# Mutating an antibody Fv against a Persicobacter DUF1801 protein

The surface this antibody covered on its target, a DUF1801 domain-containing protein from Persicobacter, was mostly helical. A helix near the C-terminus offered hydrophobic side chains mixed with polar ones, and around it lay a loop, a short stretch of strand and neighbouring helices, with glutamates scattered across the site.

Target sequence: MGSVHVDHWIAQRPAPQRQMFEELRYLIKSQSSDISEKISWSIPFFYFNGPLCYLKPDAEGGIAVSFMKGYLMDQTEFPLLEQQGRKQVRSILLQSVEEIASSNLEIYLQVAMSINAEK

Starting Fv: VH: EVQLVESGGGLVQPGGSLRLSCAASGYSYKYSTTNWVRQAPGKGLEWVGWIFTFNGRATYAADFKRRFTFSLDTSKSTAYLQMNSLRAEDTAVYYCAKVPIPIRRDEQPSAVWGQGTLVTVSS VL: DIQLTQSPSSLSASVGDRVTITCSASQDVYNVLNWYQQKPGKAPKVLIYFADKLQSGVPSRFSGSGSGTDFTLTISSLQPEDFATYYCQQDAYYPYTFGQGTKVEIK

Predicted structure:
């Protein structure tokens, strides 16, 4: 599923979350022209040399940015990552556009992309 | 403790080229950005861009991206700023600053700045 | 580009005075605004990050406030060593930009 399906999915989000999804989508895609997106398992997935991350709404109105190979990102060096009982996925929980701007998420994305490129 | 030393400044004619170095010593964070900031004599600070020291991704302010290039030599813990087609208005003290990735959500480790290196572009 | 405008451009004050410097952004930068101090011939030093967080090792007489487009740096009791130029700086959007600076002179 391509960018049109992601556009449609985001448009269906509640108004408070919609801006956050657009900001996160833009930030993720701006890391490389080789990043692709699609809806999978009813949420947006992003790919760079394989699965990179996905965006999941949480019950309290925030968004989890979930790194598919997050277990390879040392949490002592990446302290925003949370395991939440999962073996491989690590997530950054964001509650506002302000938190997106202050998270240094760009660096997390760049390290995750490097992990995908190295195998 | 990390220390940064800039070098490579000096006098150069318009149209010339110069390569600045930013050498890091002491313990450094594995994941950090090296920023370049310049200050013309008597003027304020201007951000030139940054390079992510882990993978070499660089971001430039628009005015510099055609003439300035960042690079790394990780074996020497050194970042470089290559400046080409220099103009009189590029005369400035050039600083490098190393900014680690935040340790906590509401906390940011101190940036480390070098003391700067003067570039003078004059006939 | 986001323009940051500081006020005043310069000021003179006595030791012990309360000093207030403002920074106005041309666009919303949320809380992603820092304050720097620069003494003559020296590199800038961060005082405040995320609008109101005091950097480790910075005296508590420095404080920051504001969000969105309007920000303030306050020195509650000016000391002789506070003679310097102060800059606000945003890193919410590229290119990162600085205010024009506020020079603080001690009477």
């Amino acid at each position: 599923m391509g960018s049109v399906h992601v556009d449609h999915w985001i448009a269906q989000r509640p108004a408070p979350q919609r801006q956050m999804f657009e900001e996160l989508r833009y930030l993720i895609k701006s890391q490389s022209s080789d990043i692709s997106e699609k809806i999978s398992w009813s949420i947006p997935f992003f790919y760079f040399n394989g699965p990179l991350c996905y965006l999941k709404p949480d019950a309290e109105g925030g968004i989890a940015v979930s790194f598919m190979k997050g277990y390879l990102m040392d949490q002592t060096e990446f302290p925003l990552l949370e395991q939440q009982g999962r073996k491989q996925v690590r997530s950054i929980l964001l509650q506002s556009v302000e938190e997106i701007a202050s998270s240094n998420l760009e660096i997390y994305l760049q390290v995750a992309m490097s992990i995908n490129a190295e195998k | 403790e990390v220390q940064l030393v800039e070098s490579g400044g000096g006098l150069v004619q318009p149209g010339g080229s110069l390569r600045l170095s930013c050498a890091a010593s002491g313990y450094s964070y594995k994941y950090s950005t090296t920023n370049w900031v310049r200050q013309a004599p008597g003027k304020g600070l201007e951000w030139v861009g940054w390079i992510f020291t882990f993978n070499g991704r660089a971001t430039y302010a628009a005015d510099f991206k055609r003439r300035f290039t960042f690079s790394l030599d990780t074996s020497k813990s050194t970042a470089y700023l290559q400046m080409n087609s220099l103009r009189a208005e590029d005369t400035a003290v050039y600083y490098c600053a190393k900014v680690p990735i935040p340790i906590r959500r509401d906390e940011q480790p101190s940036a480390v700045w070098g003391q700067g290196t003067l570039v003078t572009v004059s006939s | 580009d986001i323009q940051l405008t500081q006020s005043p451009s310069s000021l003179s004050a006595s030791v012990g005075d309360r000093v207030t410097i403002t920074c106005s952004a041309s666009q919303d930068v949320y809380n992603v605004l820092n304050w720097y101090q620069q003494k003559p011939g020296k590199a800038p030093k961060v005082l405040i990050y995320f609008a109101d967080k005091l950097q480790s090792g910075v005296p508590s007489r420095f404080s920051g406030s504001g969000s969105g487009t309007d920000f303030t740096l306050t020195i509650s009791s000016l000391q002789p060593e506070d003679f310097a130029t102060y800059y606000c700086q945003q890193d919410a959007y590229y290119p990162y930009t600085f205010g024009q600076g506020t020079k603080v002179e001690i009477k």

All structures and binding outcomes here were computed, and none was measured at the bench. Binder residues carry HC (heavy chain) or LC (light chain), and residues without a prefix belong to the target. Numbering runs sequentially along each chain, with no antibody scheme.

In the starting model, HC Y31, HC F52, HC F54 and HC I101 covered the patch formed by F78, I107 and V111, while HC N55 hydrogen-bonded to Q110 and S114. The light chain lay against V97, A101 and S102 and reached E106. Each mutant was built on the working design, meaning the best one so far, and compared with it.

## LC Y93R

When LC Y93R was made, predicted binding went up sharply. The tyrosine in CDR-L3 had no consistent partner, whereas arginine formed a salt bridge with E23 and rested against Y26. HC Y31 also picked up a hydrogen bond to E77. A long, positive side chain pairing with an available carboxylate was the likely source of the gain, and this mutant became the working design.

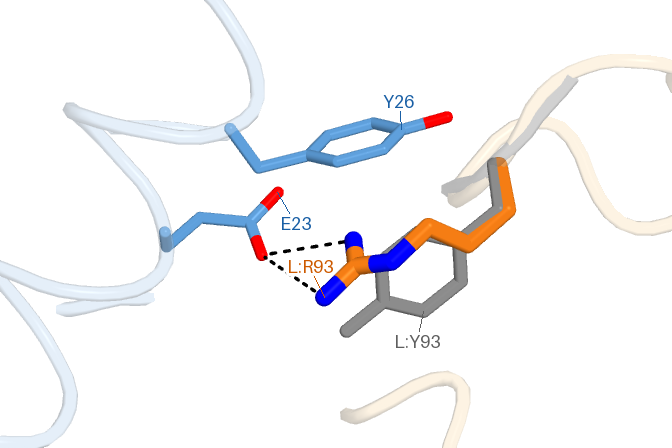
LC Y93R beside E23 and Y26, with the old side chain in gray overlaid on the new pose, the new one in orange and target residues in blue. Here and below, any dashes link polar atoms that lie close in one sampled model; the text follows the consensus of the predictions, so the two can differ.

## HC N55Y + HC R57E + LC Y94F

As far as predicted binding went, HC N55Y + HC R57E + LC Y94F was severely detrimental. HC N55 had hydrogen-bonded to Q110 and S114, HC R57 to S32, and the LC Y94 backbone to Y26. The mutant could not be placed reliably, so its contacts were unknown. Replacing a small amide with a ring and reversing a nearby charge may have disrupted the polar contacts of CDR-H2.

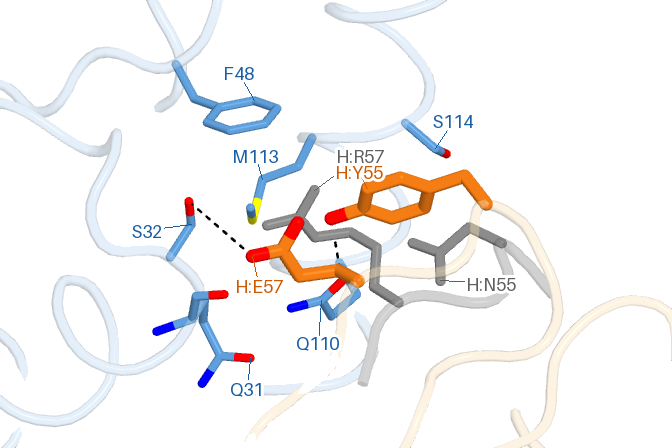
HC R57E and HC N55Y with target residues including S32, Q110 and S114.

## LC Y30S

Put simply, LC Y30S was predicted to leave the binder sticking about as before. Tyrosine had leaned on Q19 and V97, while serine hydrogen-bonded to Q19, with some contacts reshuffled elsewhere. The ring seemed dispensable, but the mutation was not kept.

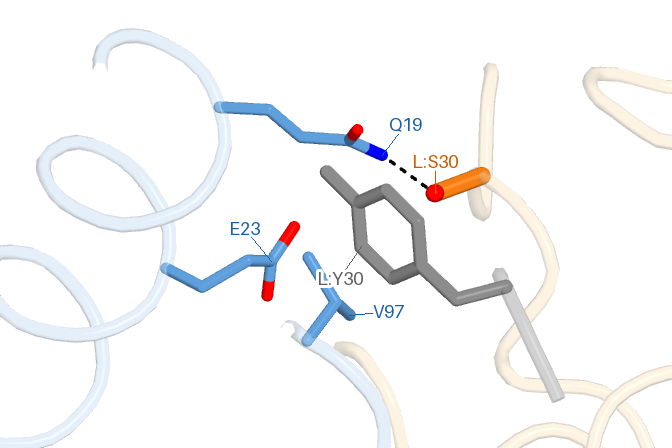
LC Y30S near Q19, E23 and V97.

## HC R57D + LC F50Y + LC A92G

Computed binding strength for HC R57D + LC F50Y + LC A92G was far lower than for the working design. HC R57 had contacted S32, Q110 and M113, LC F50 had covered A101 and S102, and LC A92 had grazed E23 and Y26. No trustworthy pose emerged. An acid at HC 57 again accompanied a large loss, making it a suspect, though its companions could have contributed.

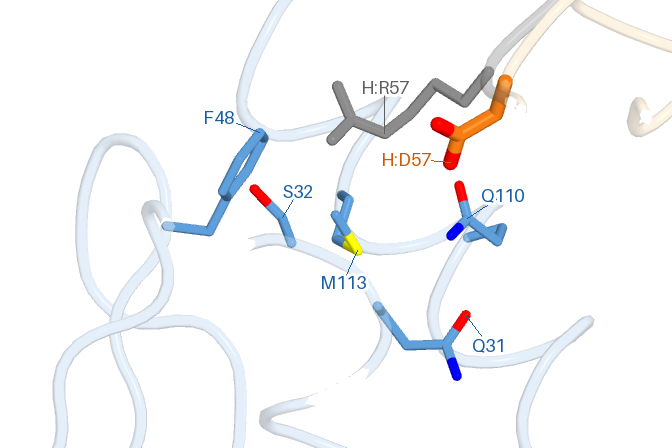
HC R57D overlaid on the earlier pose, near S32, Q110 and M113.

## HC Y31F + HC F52L + HC I101T

With HC Y31F + HC F52L + HC I101T, predicted binding dropped steeply. The mutations removed the hydroxyl from HC Y31, a hydrogen-bond partner of E77, took the HC F52 ring away from I107, Q110 and V111, and made HC 101 more polar beside I107. The new pose was too uncertain to read, but poorer coverage of the hydrophobic patch was a plausible cause.

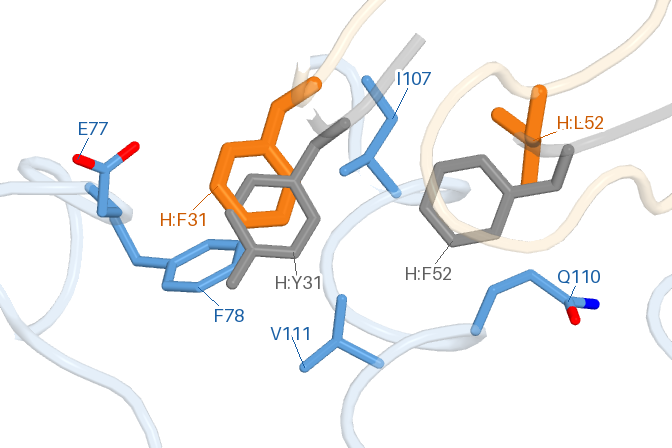
HC Y31F and HC F52L with E77, F78, I107, Q110 and V111.

## HC F52S + HC P102Y

For modelled binding, HC F52S + HC P102Y was strongly detrimental. Serine was probably too small and polar to replace a ring over I107 and V111, while losing the proline against N104 may have reshaped CDR-H3. Without a reliable pose, neither idea could be checked.

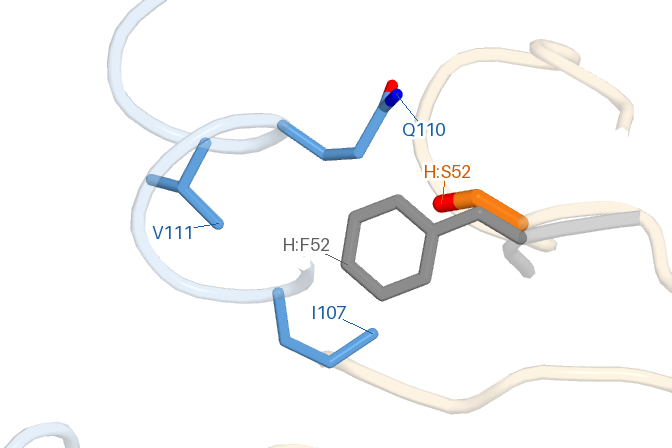
HC F52S beside I107, Q110 and V111.

## HC I103L + HC D106N

In short, HC I103L + HC D106N was predicted to make the binder stick more tightly. HC I103 had only brushed P79, but leucine, which branches farther from the backbone, settled against E77, F78 and I107 and made a backbone hydrogen bond to Y108. HC D106 had lacked a steady partner, whereas asparagine hydrogen-bonded to S102, including backbone to backbone.

Better shape fit and one less negative charge near an acidic surface could both have helped. The pair was carried forward together.

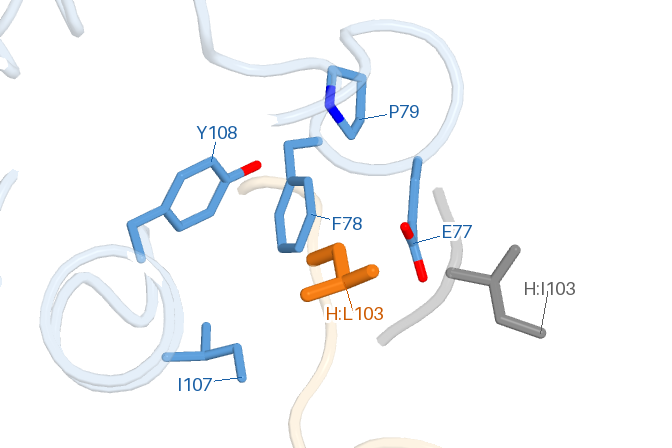
HC I103L near E77, F78, I107 and Y108, with the old binder overlaid on the new pose.

## HC R104P + LC Y30F

Predicted binding strength for HC R104P + LC Y30F seemed level with the working design. Proline gave up the arginine's contact with P79 and only skimmed L80. Phenylalanine stayed against E23 and V97 but lost the Q19 contact and the hydrogen bond to E23. Those interactions apparently counted for little, and the working design stayed unchanged.

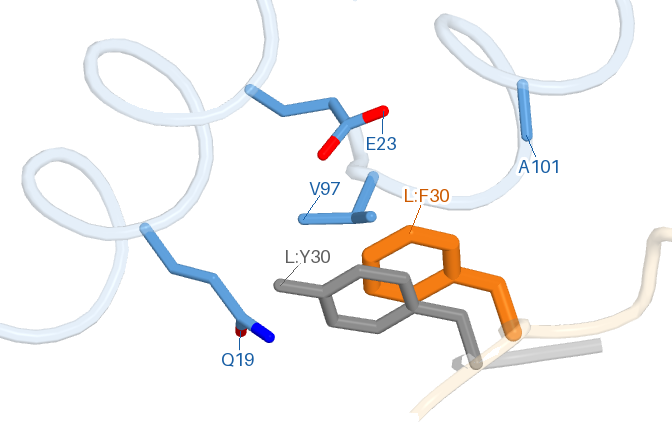
LC Y30F with Q19, E23, V97 and A101.

## HC S28I + HC F52M + LC V32L

Once HC S28I + HC F52M + LC V32L was introduced, predicted binding went down. HC 28 had no lasting contact in either form. Methionine retained I107 and Q110 and added E106, and LC L32 met A101 more fully than valine had. Elsewhere, HC R57 traded its S32 hydrogen bond for a salt bridge with E106, and HC N55 lost its bond to S114. These mixed changes did not clearly explain the decline.

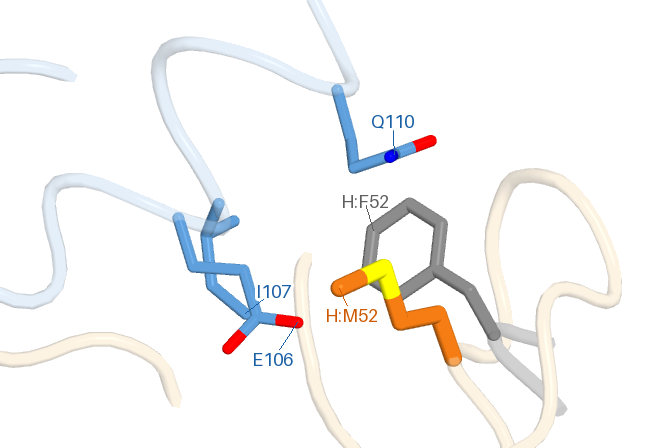
HC F52M beside E106, I107 and Q110.

## HC R57N

As far as computed binding went, HC R57N was neutral. Arginine had hydrogen-bonded to S32 and touched M113, and asparagine bonded to Q110 instead. The position therefore seemed not to need a positive charge, so the losses with acids there more likely came from the negative charge or the accompanying mutations. The working design kept arginine.

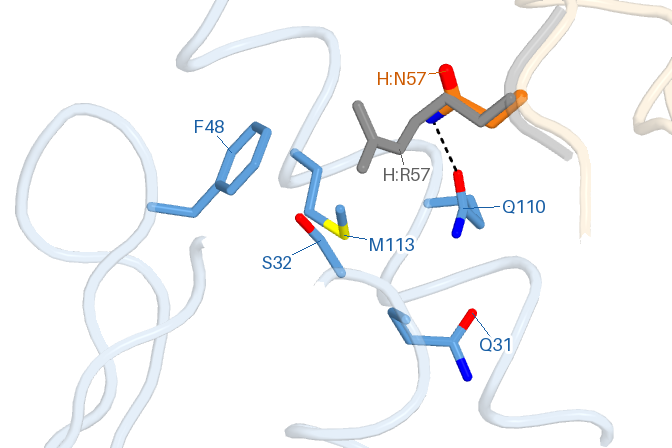
HC R57N with target residues including S32, Q110 and M113.

## HC F52L + LC F50A + LC Y94W

Put plainly, HC F52L + LC F50A + LC Y94W was expected to make the binder stick far less tightly. Leucine still reached I107 and Q110, as phenylalanine had. However, alanine lost the ring's contacts with A101 and S102, and tryptophan lost the tyrosine's with Y26 and S30. A weakened light-chain footprint was one plausible cause, although the leucine could not be cleared.

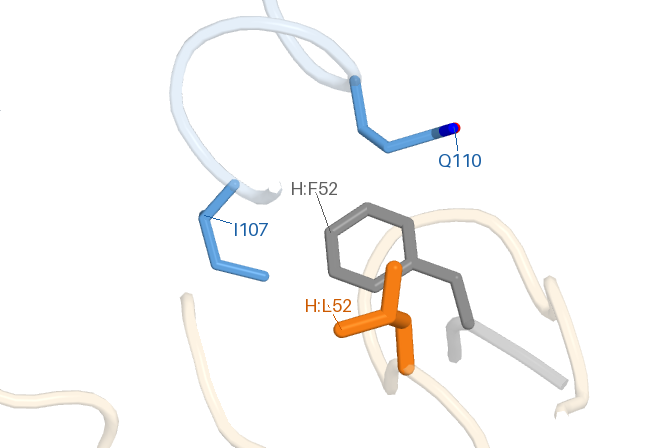
HC F52L next to I107 and Q110.

## HC P102L + HC N106L + LC F50H

Modelled binding strength for HC P102L + HC N106L + LC F50H was about equal to the working design's. Neither leucine held a steady contact, so the hydrogen bonds from those positions to N104 and S102 disappeared. Histidine kept S102 but not A101. New contacts, including HC K30 against E77 and HC R104 bonding to the T76 backbone, may have compensated. None of these mutations was kept.

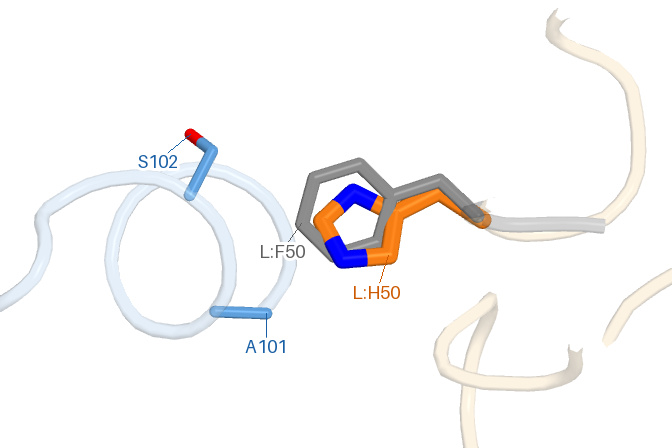
LC F50H beside A101 and S102.

## HC F52G + HC I101H + HC L103W

When HC F52G + HC I101H + HC L103W was made, predicted binding fell a long way. All three original side chains had touched I107. Glycine and histidine made no lasting contact, and tryptophan merely grazed P79. HC K30 and HC Y31 also lost polar interactions with E77. Stripping the hydrophobic cover from I107 was the likeliest explanation, with no single mutation isolated.

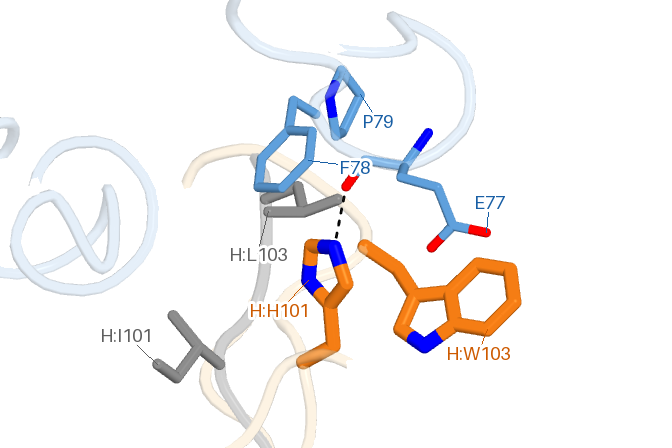
HC L103W and HC I101H near E77, F78 and P79, with the old binder overlaid on the new pose.

## HC I101F + LC A92Y

In terms of predicted binding, HC I101F + LC A92Y was neutral. Phenylalanine lay against N104 and I107 as isoleucine had. LC A92 had been in marginal contact with Y26, while tyrosine reached E23 and hydrogen-bonded to it. That gain may have been offset by lost CDR-H3 hydrogen bonds to S102 and S103. The pair was not adopted.

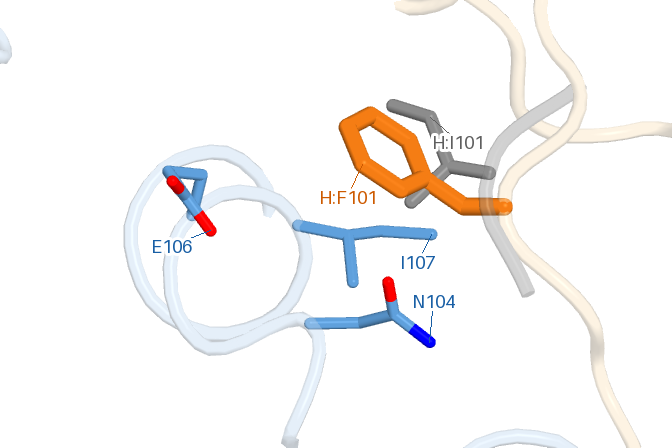
HC I101F with N104, E106 and I107.

## HC I101Y + LC A92Y + LC Y94K

Put simply, HC I101Y + LC A92Y + LC Y94K tightened predicted binding. HC Y101 gave up the isoleucine's contacts with N104 and I107 and found no steady replacement. LC Y92, in place of the barely engaged alanine, again bonded to E23 and also touched A101. LC K94 exchanged the tyrosine's Y26 and S30 contacts for a salt bridge with E106.

Since LC A92Y had also appeared in a neutral mutant, the new charge pair was an attractive explanation, but the lysine was never tested alone. All three mutations entered the working design.

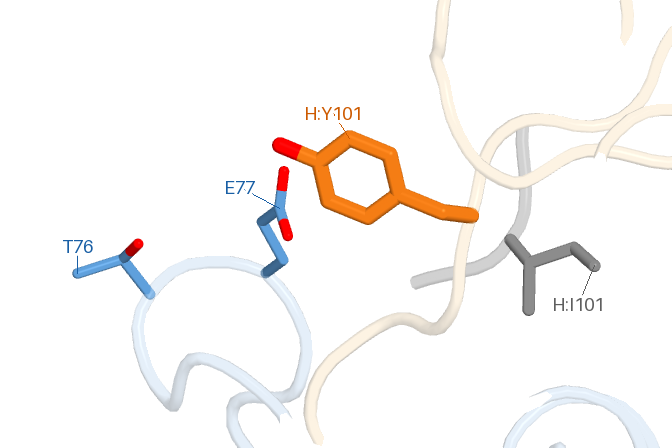
HC I101Y near T76 and E77, with the old binder overlaid on the new pose.

## HC F52M + HC P102N

Predicted binding strength for HC F52M + HC P102N seemed level with the working design. Methionine again preserved the I107 and Q110 contacts and added E106. Asparagine rested against E77, where proline had lightly touched that loop, N104 and I107. Methionine was thus tolerated in this setting, suggesting that its earlier setback depended on its companions or background. Neither mutation was kept.

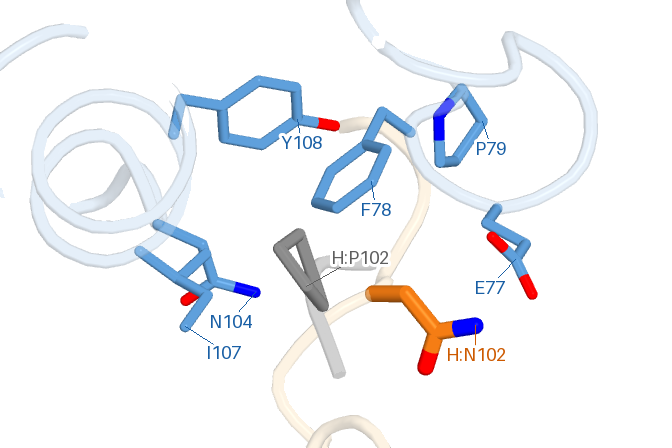
HC P102N with target residues including E77, P79, N104 and I107.

## The resulting design

The best design overall was HC I101Y + HC I103L + HC D106N + LC A92Y + LC Y93R + LC Y94K. It was predicted to bind far better than the starting Fv, with a confidently modelled interface.

Final Fv: VH: EVQLVESGGGLVQPGGSLRLSCAASGYSYKYSTTNWVRQAPGKGLEWVGWIFTFNGRATYAADFKRRFTFSLDTSKSTAYLQMNSLRAEDTAVYYCAKVPYPLRRNEQPSAVWGQGTLVTVSS VL: DIQLTQSPSSLSASVGDRVTITCSASQDVYNVLNWYQQKPGKAPKVLIYFADKLQSGVPSRFSGSGSGTDFTLTISSLQPEDFATYYCQQDYRKPYTFGQGTKVEIK

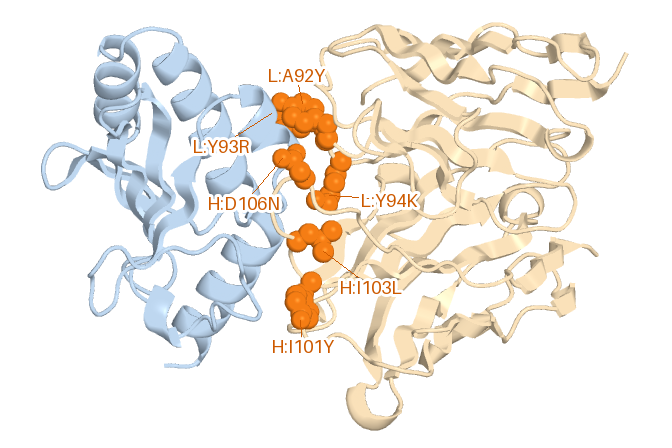
The whole final complex, with the target in pale blue, the binder in pale orange and side chains that differ from the start as orange spheres.

## What this target wanted from a binder

The predictions favored long, positive side chains facing the target's glutamates. The clearest case was arginine at LC 93 against E23 and Y26, the only gain traced to a single mutation. In the final model, LC K94 also paired with E106 and HC R105 with E99, while LC Y92 hydrogen-bonded to E23.

They also favored bulky hydrophobic cover over F78, I107 and V111, supplied by HC Y31, HC F52 and HC F54, with the small amide of HC N55 bonding to Q110 and S114 alongside. Leucine at HC 103 and asparagine at HC 106 helped as a pair, although neither remained a steady contact in the final model. There was room for serine or phenylalanine at LC 30, histidine at LC 50, asparagine at HC 57 and, in one setting, methionine at HC 52.

The predictions argued against glycine, serine or leucine at HC 52, acids at HC 57, and removing the LC 50 ring together with the LC 94 contacts. Those warnings all came from combined mutations, so they were less certain than the case for arginine facing E23.